The target is nucleoside 2-deoxyribosyltransferase from Selenomonadaceae.

Target sequence: EHVGDLSLSTIEDKGDKAIYEQDTAWLRECDVVVAECTQVSLGVGYELAYAEAHNKEVHIFYRPNETQLSAMLSGNEYFKIHRYNSEDELLELVKKMWG

Starting antibody Fv, with heavy and light chains each numbered sequentially: VH: QVQLTESGPGLVAPSQSLSITCTVSGFSDIFTADHWVRQPPGKGLEWLVVIRASGTAYYNSALKSRLSISKDNSKSQVFLKMNSLQTDDTAMYYCARRSRMEYWGQGTTLTVSS VL: DIELTQSPATLSVTPGDSVSLSCRASQSVIDNLHWYQQKSHESPRLLIKYASESLSGIPSRFSGSGSGTDFTLSINSVETEDFGMYFCQQNYKPLTTFGGGTKLEIK

Backbone model:
């Protein structure tokens, strides 16, 4: 999931309330949230906080050679932070965690 | 349909350790959470522990020193171990699946008696 | 730990009555509160999730309301099959708790 797809500049004209209700309903329904946060928008930050408030297992992946993760994410012990620099490393992390 | 089945020893002496197994069928998604909950005879529900998809576990604070949870995704099984059993550990033991305990097993009775 | 207080402990009613069961949390759980029914000799059954969300297969006479610390389960026109225990459960942050339960019984 790309961070840029969640930017506020792309919010649809058809009703912000309907989009908000759909996205939060999806977050309530799942048990595990996975987010790629190399480029993080305000919307992604909100969704991560919402997931924490609803007791979801949250995993954050980012590439430290491209960005420094916000302290609001890296400093929150509720989140499981995973660092990777290549697709092969990401695949190995996923296999190790859920394999 | 989703089915959870608990199996355990039934009767155990005080001070012994207990292992109970929850076997899940009809739910292949490993990205979920599993709970253990117990109910002493004639009493309410007491949450014991959850294990998350990653294997991270959170325990009832009063019982944490005596409990452990683990799982084997390849067998669709979740395991509860409880040490230092006492007579007041006598209860029905349930496993439940999803964060909000959408699916429950039928329970297995544990009696701790000399 | 977040304590949940259910009241009343016992509620005696005649089929056809409408009732409300209360659950109060010792601190805000926002909407992360769920209701369960347990009939005699059965496992608990999830009735309402996230304070007010209905589930498929649950009769529409069951509804939930509230947020923060005060929550209500309502049963509109109680049927004989509804007698049993009702538990609320908060799932806010990793450590979850159940309320002590309300027994719904025939008058």
């Amino acid at each position: 999931e790309h961070v840029g797809d969640l930017s506020l500049s792309t919010i649809e004209d058809k009703g912000d309330k309907a989009i908000y209700e759909q996205d939060t309903a999806w977050l309530r329904e799942c048990d595990v949230v996975v987010a790629e946060c190399t480029q993080v928008s305000l919307g992604v930050g909100y969704e991560l906080a919402y997931a924490e408030a609803h007791n979801k297992e949250v995993h954050i992946f980012y590439r430290p050679n491209e960005t420094q993760l916000s302290a609001m994410l890296s400093g929150n012990e509720y989140f499981k932070i995973h660092r990777y620099n290549s697709e092969d490393e990401l695949l190995e992390l996923v296999k190790k965690m859920w394999g | 349909q989703v089915q959870l089945t608990e199996s355990g020893p039934g009767l155990v002496a005080p001070s012994q350790s207990l292992s109970i197994t929850c076997t899940v069928s009809g739910f292949s998604d490993i990205f979920t959470a599993d709970h253990w909950v117990r109910q002493p005879p004639g009493k309410g529900l007491e949450w014991l522990v959850v294990i998350r998809a990653s294997g991270t576990a959170y325990y009832n604070s009063a019982l944490k020193s005596r409990l452990s949870i683990s799982k084997d995704n390849s067998k669709s099984q979740v395991f509860l171990k409880m040490n230092s059993l006492q007579t007041d550990d006598t209860a029905m033991y349930y496993c439940a699946r999803r964060s909000r305990m959408e699916y429950w097993g039928q329970g297995t009775t544990l009696t701790v008696s000399s | 730990d977040i304590e949940l207080t259910q009241s009343p402990a016992t509620l005696s009613v005649t089929p056809g009555d409408s009732v409300s069961l209360s659950c109060r949390a010792s601190q805000s759980v926002i909407d992360n509160l769920h209701w369960y029914q347990q009939k005699s000799h059965e496992s608990p059954r999830l009735l309402i999730k996230y304070a007010s969300e209905s589930l498929s297969g649950i009769p529409s006479r069951f509804s939930g309301s509230g947020s923060g610390t005060d929550f209500t389960l309502s049963i509109n026109s109680v049927e004989t099959e509804d007698f049993g225990m009702y538990f609320c459960q908060q799932n806010y942050k990793p450590l979850t708790t159940f309320g002590g339960g309300t027994k719904l019984e025939i008058k």

All structures and outcomes here are computed predictions, untested by experiment.

Q: What do heavy T32S and light N32P do?

A: The design ranks about the same, so the start remains the incumbent. In CDR-L1, proline rests against target H54, which asparagine only grazed, but heavy S32 gives up threonine's hydrogen bond to target D31. The effects may cancel.

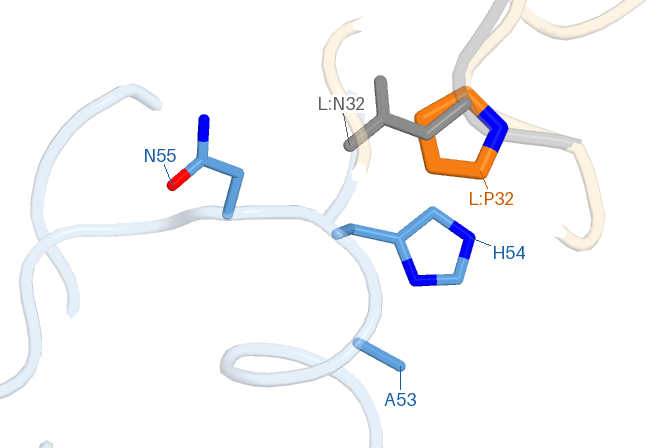
Light N32P beside target A53, H54 and N55, with the old side chain gray, the new one orange and target residues blue. Each close-up shows one of several predicted models, with close polar atoms joined by dashes; some don't hold up in repeat predictions, and the text doesn't count them.

Q: What about light N32V alone?

A: It is predicted to improve binding and becomes the incumbent. Valine packs against target H54, and nearby light I30 now meets target A53. A compact nonpolar group probably suits this helix surface better than an amide, even though heavy S99 and R100 each lose a polar contact with target D31.

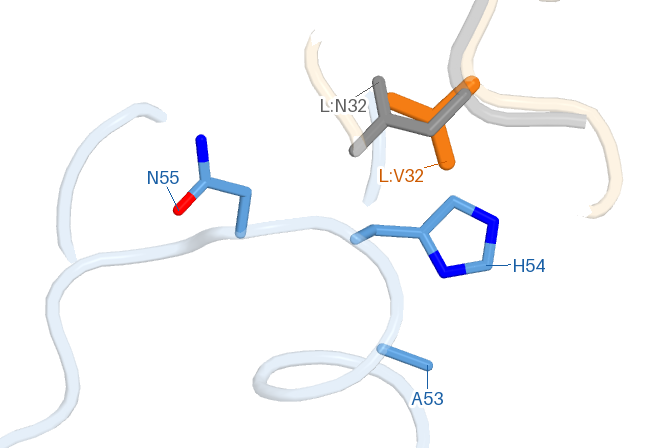
Light N32V with target A53, H54 and N55.

Q: How do heavy R100P and light Y50K fare?

A: The design ranks far worse, with no reliable pose, and is dropped. Heavy R100 formed a salt bridge with target E29. Light Y50, in CDR-L2, lay against target R28 and H54 and hydrogen-bonded to K56 and the R28 backbone. Lysine may be unwelcome among these basic residues, but either change could be responsible.

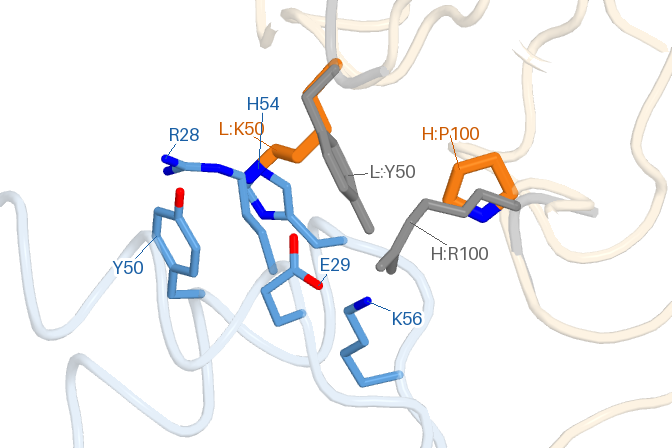
Light Y50K and heavy R100P, overlaid on the incumbent's pose, with target R28, E29, H54 and K56.

Q: What follows from light K49Y and N91R?

A: Binding is predicted to weaken, and the incumbent stays. Framework position 49 trades its salt bridge with target E29 for a hydrogen bond and packing. In CDR-L3, arginine keeps the backbone hydrogen bond to target N55 but loses asparagine's side-chain bond. Either loss could matter.

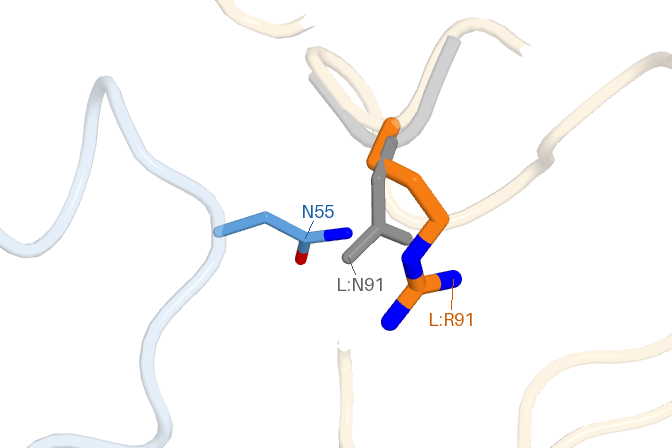
Light N91R with target N55.

Q: What happens with heavy A53P plus light I30V, D31E and Y50N?

A: The combination is computed to be highly unfavorable and is discarded. Proline has no backbone NH, and heavy position 53 loses its hydrogen bond to target E57. Light V30 no longer reaches target A53, light E31 loses the bond to target H54, and light N50 retains only packing on target R28.

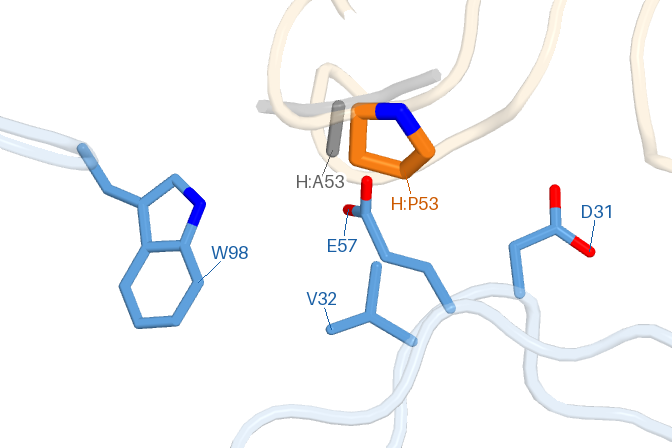
Heavy A53P with target D31, V32, E57 and W98.

Q: How do light I30M and N91T compare with the incumbent?

A: They rank worse and are not kept. Methionine touches target A53 much as isoleucine did. Threonine, like arginine before it, holds target N55 only through its backbone, and neighboring light Y92 leaves target A53. Position 91 may need asparagine's amide.

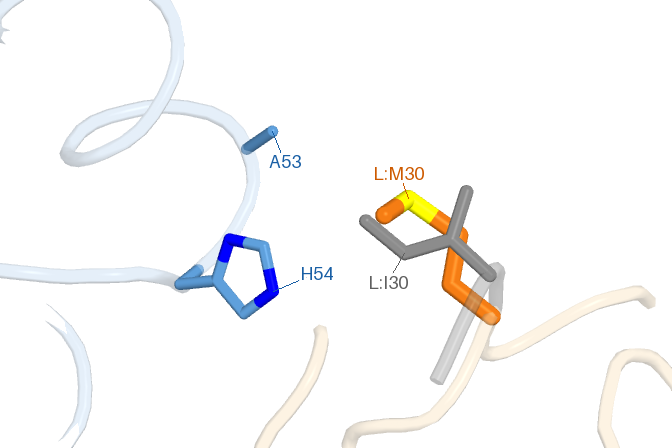
Light I30M with target A53 and H54.

Q: What comes of light V32A, Y50T, Y92T and P94L?

A: The design ranks far worse and cannot be placed confidently, so the incumbent holds. The original residues packed along target R28, A53, H54 and N55. Shrinking three of them plausibly strips away too much contact surface, though no single change can be blamed.

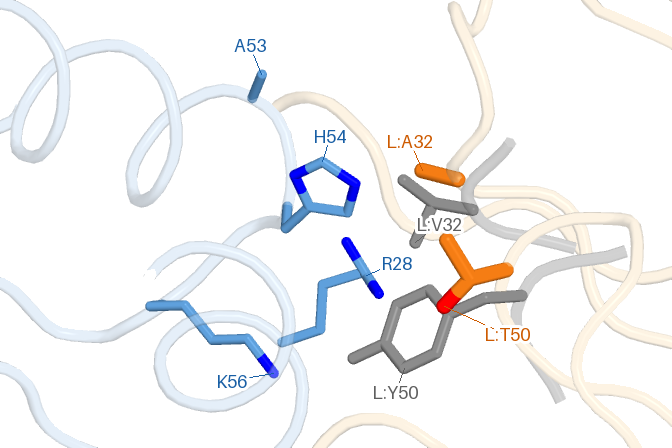
Light Y50T and V32A with target R28, A53, H54 and K56.

Q: What is the effect of heavy S54D with light P94I?

A: This design is predicted to bind more tightly and takes over as incumbent. In CDR-H2, aspartate gains a salt bridge with target K80 and packs on E57 and H59, although it replaces serine's side-chain bond to E57 with a close like charge. Light position 94 shifts from target N55 to Y78, whose ring suits a hydrophobic partner. The two contributions cannot be separated.

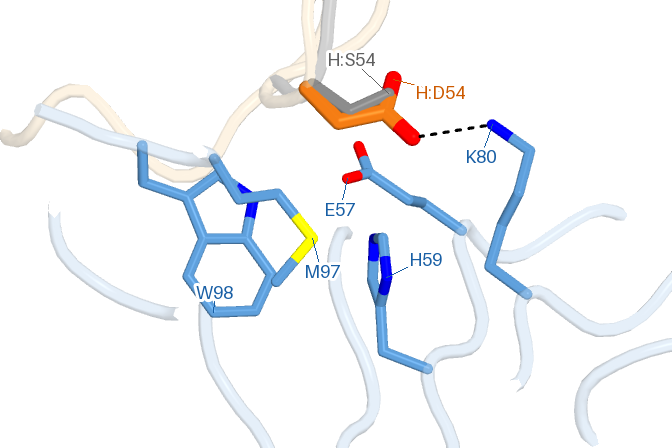
Heavy S54D with target E57, H59, K80, M97 and W98.

Q: Where do heavy D29S, D54S and R100H, with light V32P, lead?

A: The design ranks better, and all four changes carry forward. Heavy S54 regains its side-chain hydrogen bond to target E57, giving up the K80 salt bridge. Heavy S29 lets go of target H2, while heavy H100 loses the salt bridge to target E29 but removes a positive charge near K56. Light P32 still covers target H54, and light K93 and I94 add backbone hydrogen bonds to target A53 and N55, respectively. Less repulsion and a closer CDR-L3 fit may outweigh the losses.

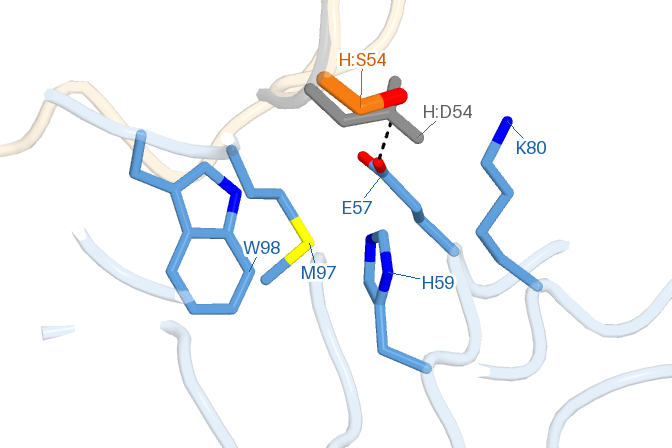
Heavy D54S with target E57, H59, K80, M97 and W98.

Q: What do heavy F31H and light N91G bring?

A: They are predicted to impair binding and are set aside. In CDR-H1, phenylalanine covered the hydrophobic patch of target V3, V32 and W98, whereas the more polar histidine keeps only W98. Glycine loses both packing and a backbone bond with target N55, and light I94 also loses its bond there.

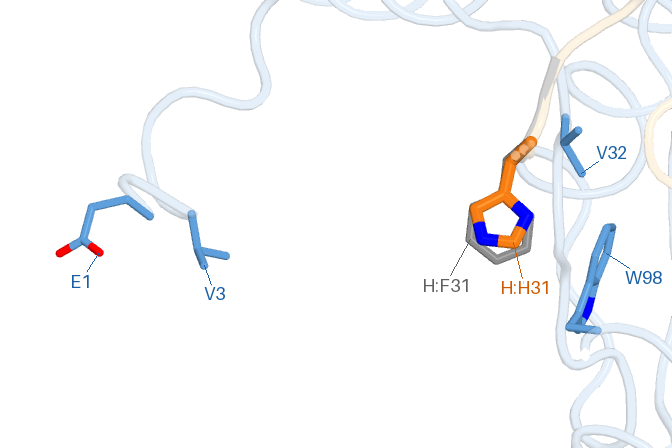
Heavy F31H with target V3, V32 and W98.

Q: What about heavy S54T with light I94S?

A: Binding is predicted to be much weaker, leaving the incumbent in place. Threonine keeps both hydrogen bonds to target E57 and adds packing on E57, H59, M97 and W98. Light S94 still touches target Y78 but loses its backbone bond to N55. Crowding by threonine or poorer hydrophobic cover from serine could contribute, but the contacts hardly explain so large a drop.

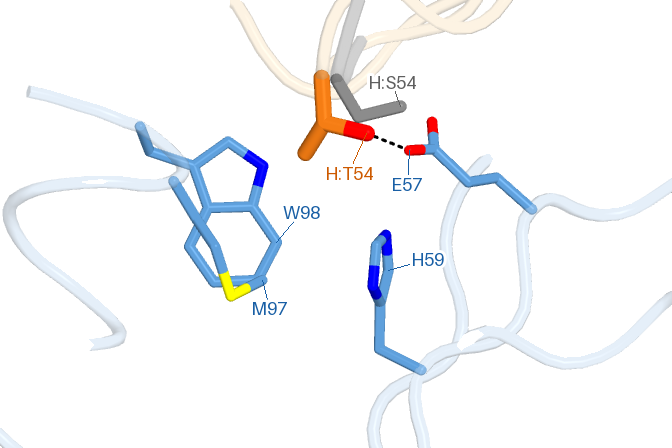
Heavy S54T with target E57, H59, M97 and W98.

Q: How do heavy I30P, R52Y and S99G, with light P32V, turn out?

A: The set is computed to be unfavorable and is not adopted. Heavy Y52 keeps contact with target N55 and E57 but lacks arginine's hydrogen bond to Y78. In CDR-H3, glycine removes the hydroxyl that bonded to target D31. Heavy P30 loses a faint touch on target W98. Light V32 still meets target H54, but light N91 loses its hold on target N55.

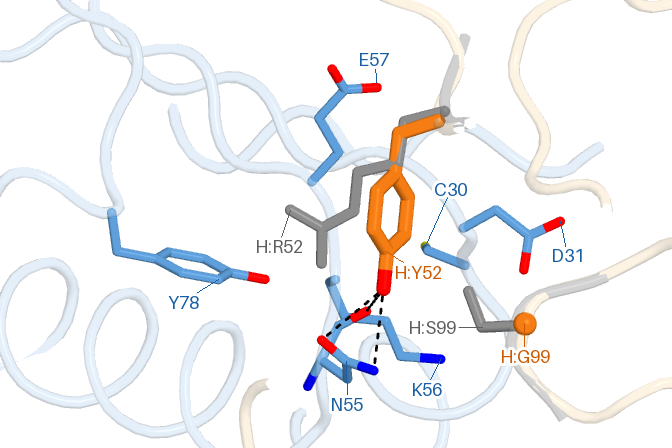
Heavy R52Y and S99G with target D31, N55, E57 and Y78.

Q: What results from heavy F31I and S99N with light P32T and Y92F?

A: The ranking is essentially unchanged, and the incumbent remains. Heavy I31 keeps target V32 and W98 but not V3. Heavy N99 trades a side-chain bond to target D31 for one to the N55 backbone. Light T32 and F92 preserve packing on target H54 and A53, respectively, suggesting that the tyrosine hydroxyl is dispensable.

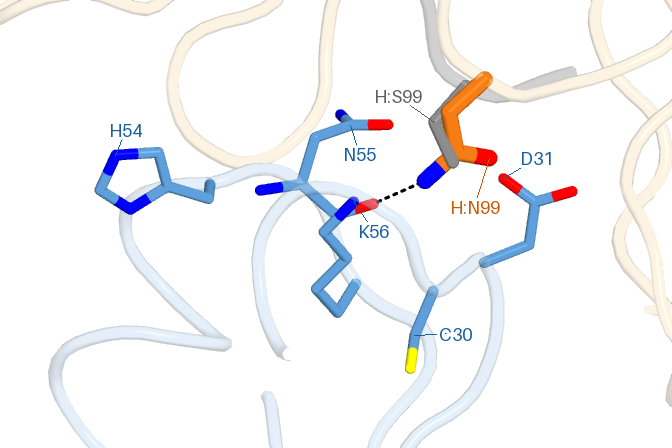
Heavy S99N with target D31, H54, N55 and K56.

Q: What does light N91S do by itself?

A: It ranks far worse and is rejected. Serine keeps the backbone hydrogen bond to target N55 but no longer packs against it. Light K93 and I94 also lose backbone bonds to target A53 and N55, respectively. Asparagine's particular shape and polarity seem to support the whole loop's fit.

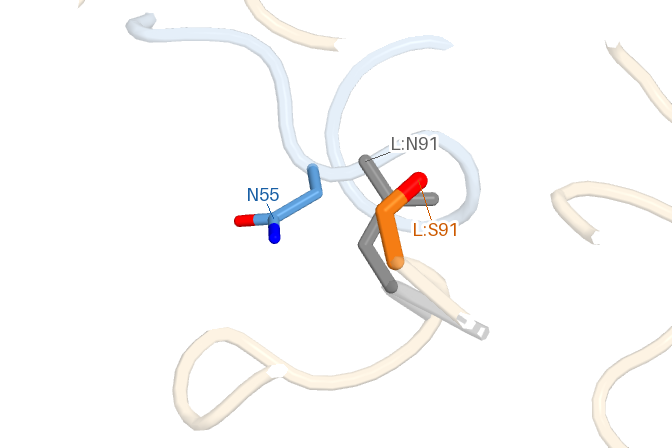
Light N91S with target N55.

Q: How do heavy F31V and light D31T fare?

A: The design is predicted to bind more weakly, so the incumbent stands. Valine still touches target V3, V32 and W98, and threonine still hydrogen-bonds to target H54. The contacts leave this result unexplained, though valine offers less hydrophobic surface than phenylalanine.

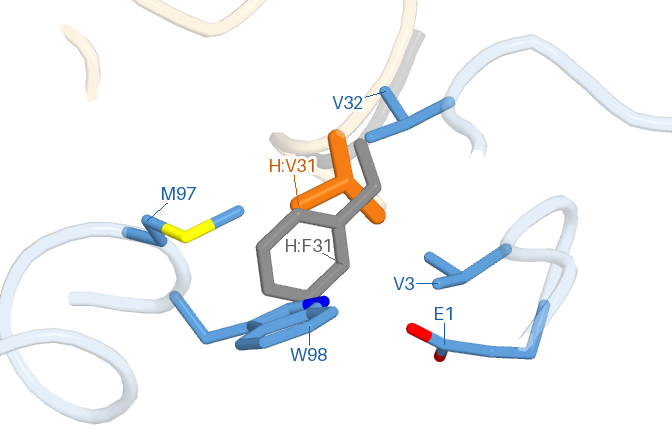
Heavy F31V with target V3, V32 and W98.

The best design is the ninth, which differs from the start by heavy D29S and R100H and light N32P and P94I. It ranks far better than the start, with a confidently predicted interface.

Final sequence: VH: QVQLTESGPGLVAPSQSLSITCTVSGFSSIFTADHWVRQPPGKGLEWLVVIRASGTAYYNSALKSRLSISKDNSKSQVFLKMNSLQTDDTAMYYCARRSHMEYWGQGTTLTVSS VL: DIELTQSPATLSVTPGDSVSLSCRASQSVIDPLHWYQQKSHESPRLLIKYASESLSGIPSRFSGSGSGTDFTLSINSVETEDFGMYFCQQNYKILTTFGGGTKLEIK

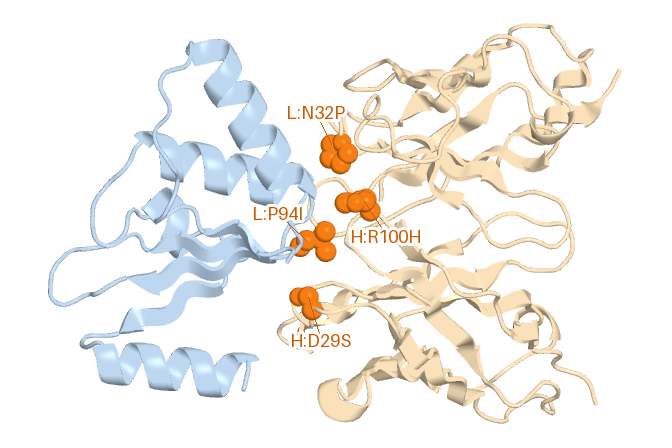
The final complex, with the target pale blue, the binder pale orange and side chains that differ from the start as orange spheres.

For this target, the predictions favor a light chain fitted closely around target A53, H54 and N55. That means asparagine at light 91, a compact residue such as valine or proline at light 32, and an aromatic ring at light 92. Light I94 meets target Y78, light Y50 spans target R28, H54 and K56, and light K49 and E53 pair with target E29 and R28.

On the heavy chain, they favor a sizable hydrophobic residue at 31 against target V32 and W98. Heavy T32, R98 and S99 supply polar partners for target D31, heavy R52 bonds to target N55 and Y78, and heavy A53 and S54 hydrogen-bond to target E57.

The clearest thing to avoid is replacing light N91. Replacing light Y50, putting proline at heavy 53 and shrinking several packing residues together also look risky, although that evidence comes only from combined changes.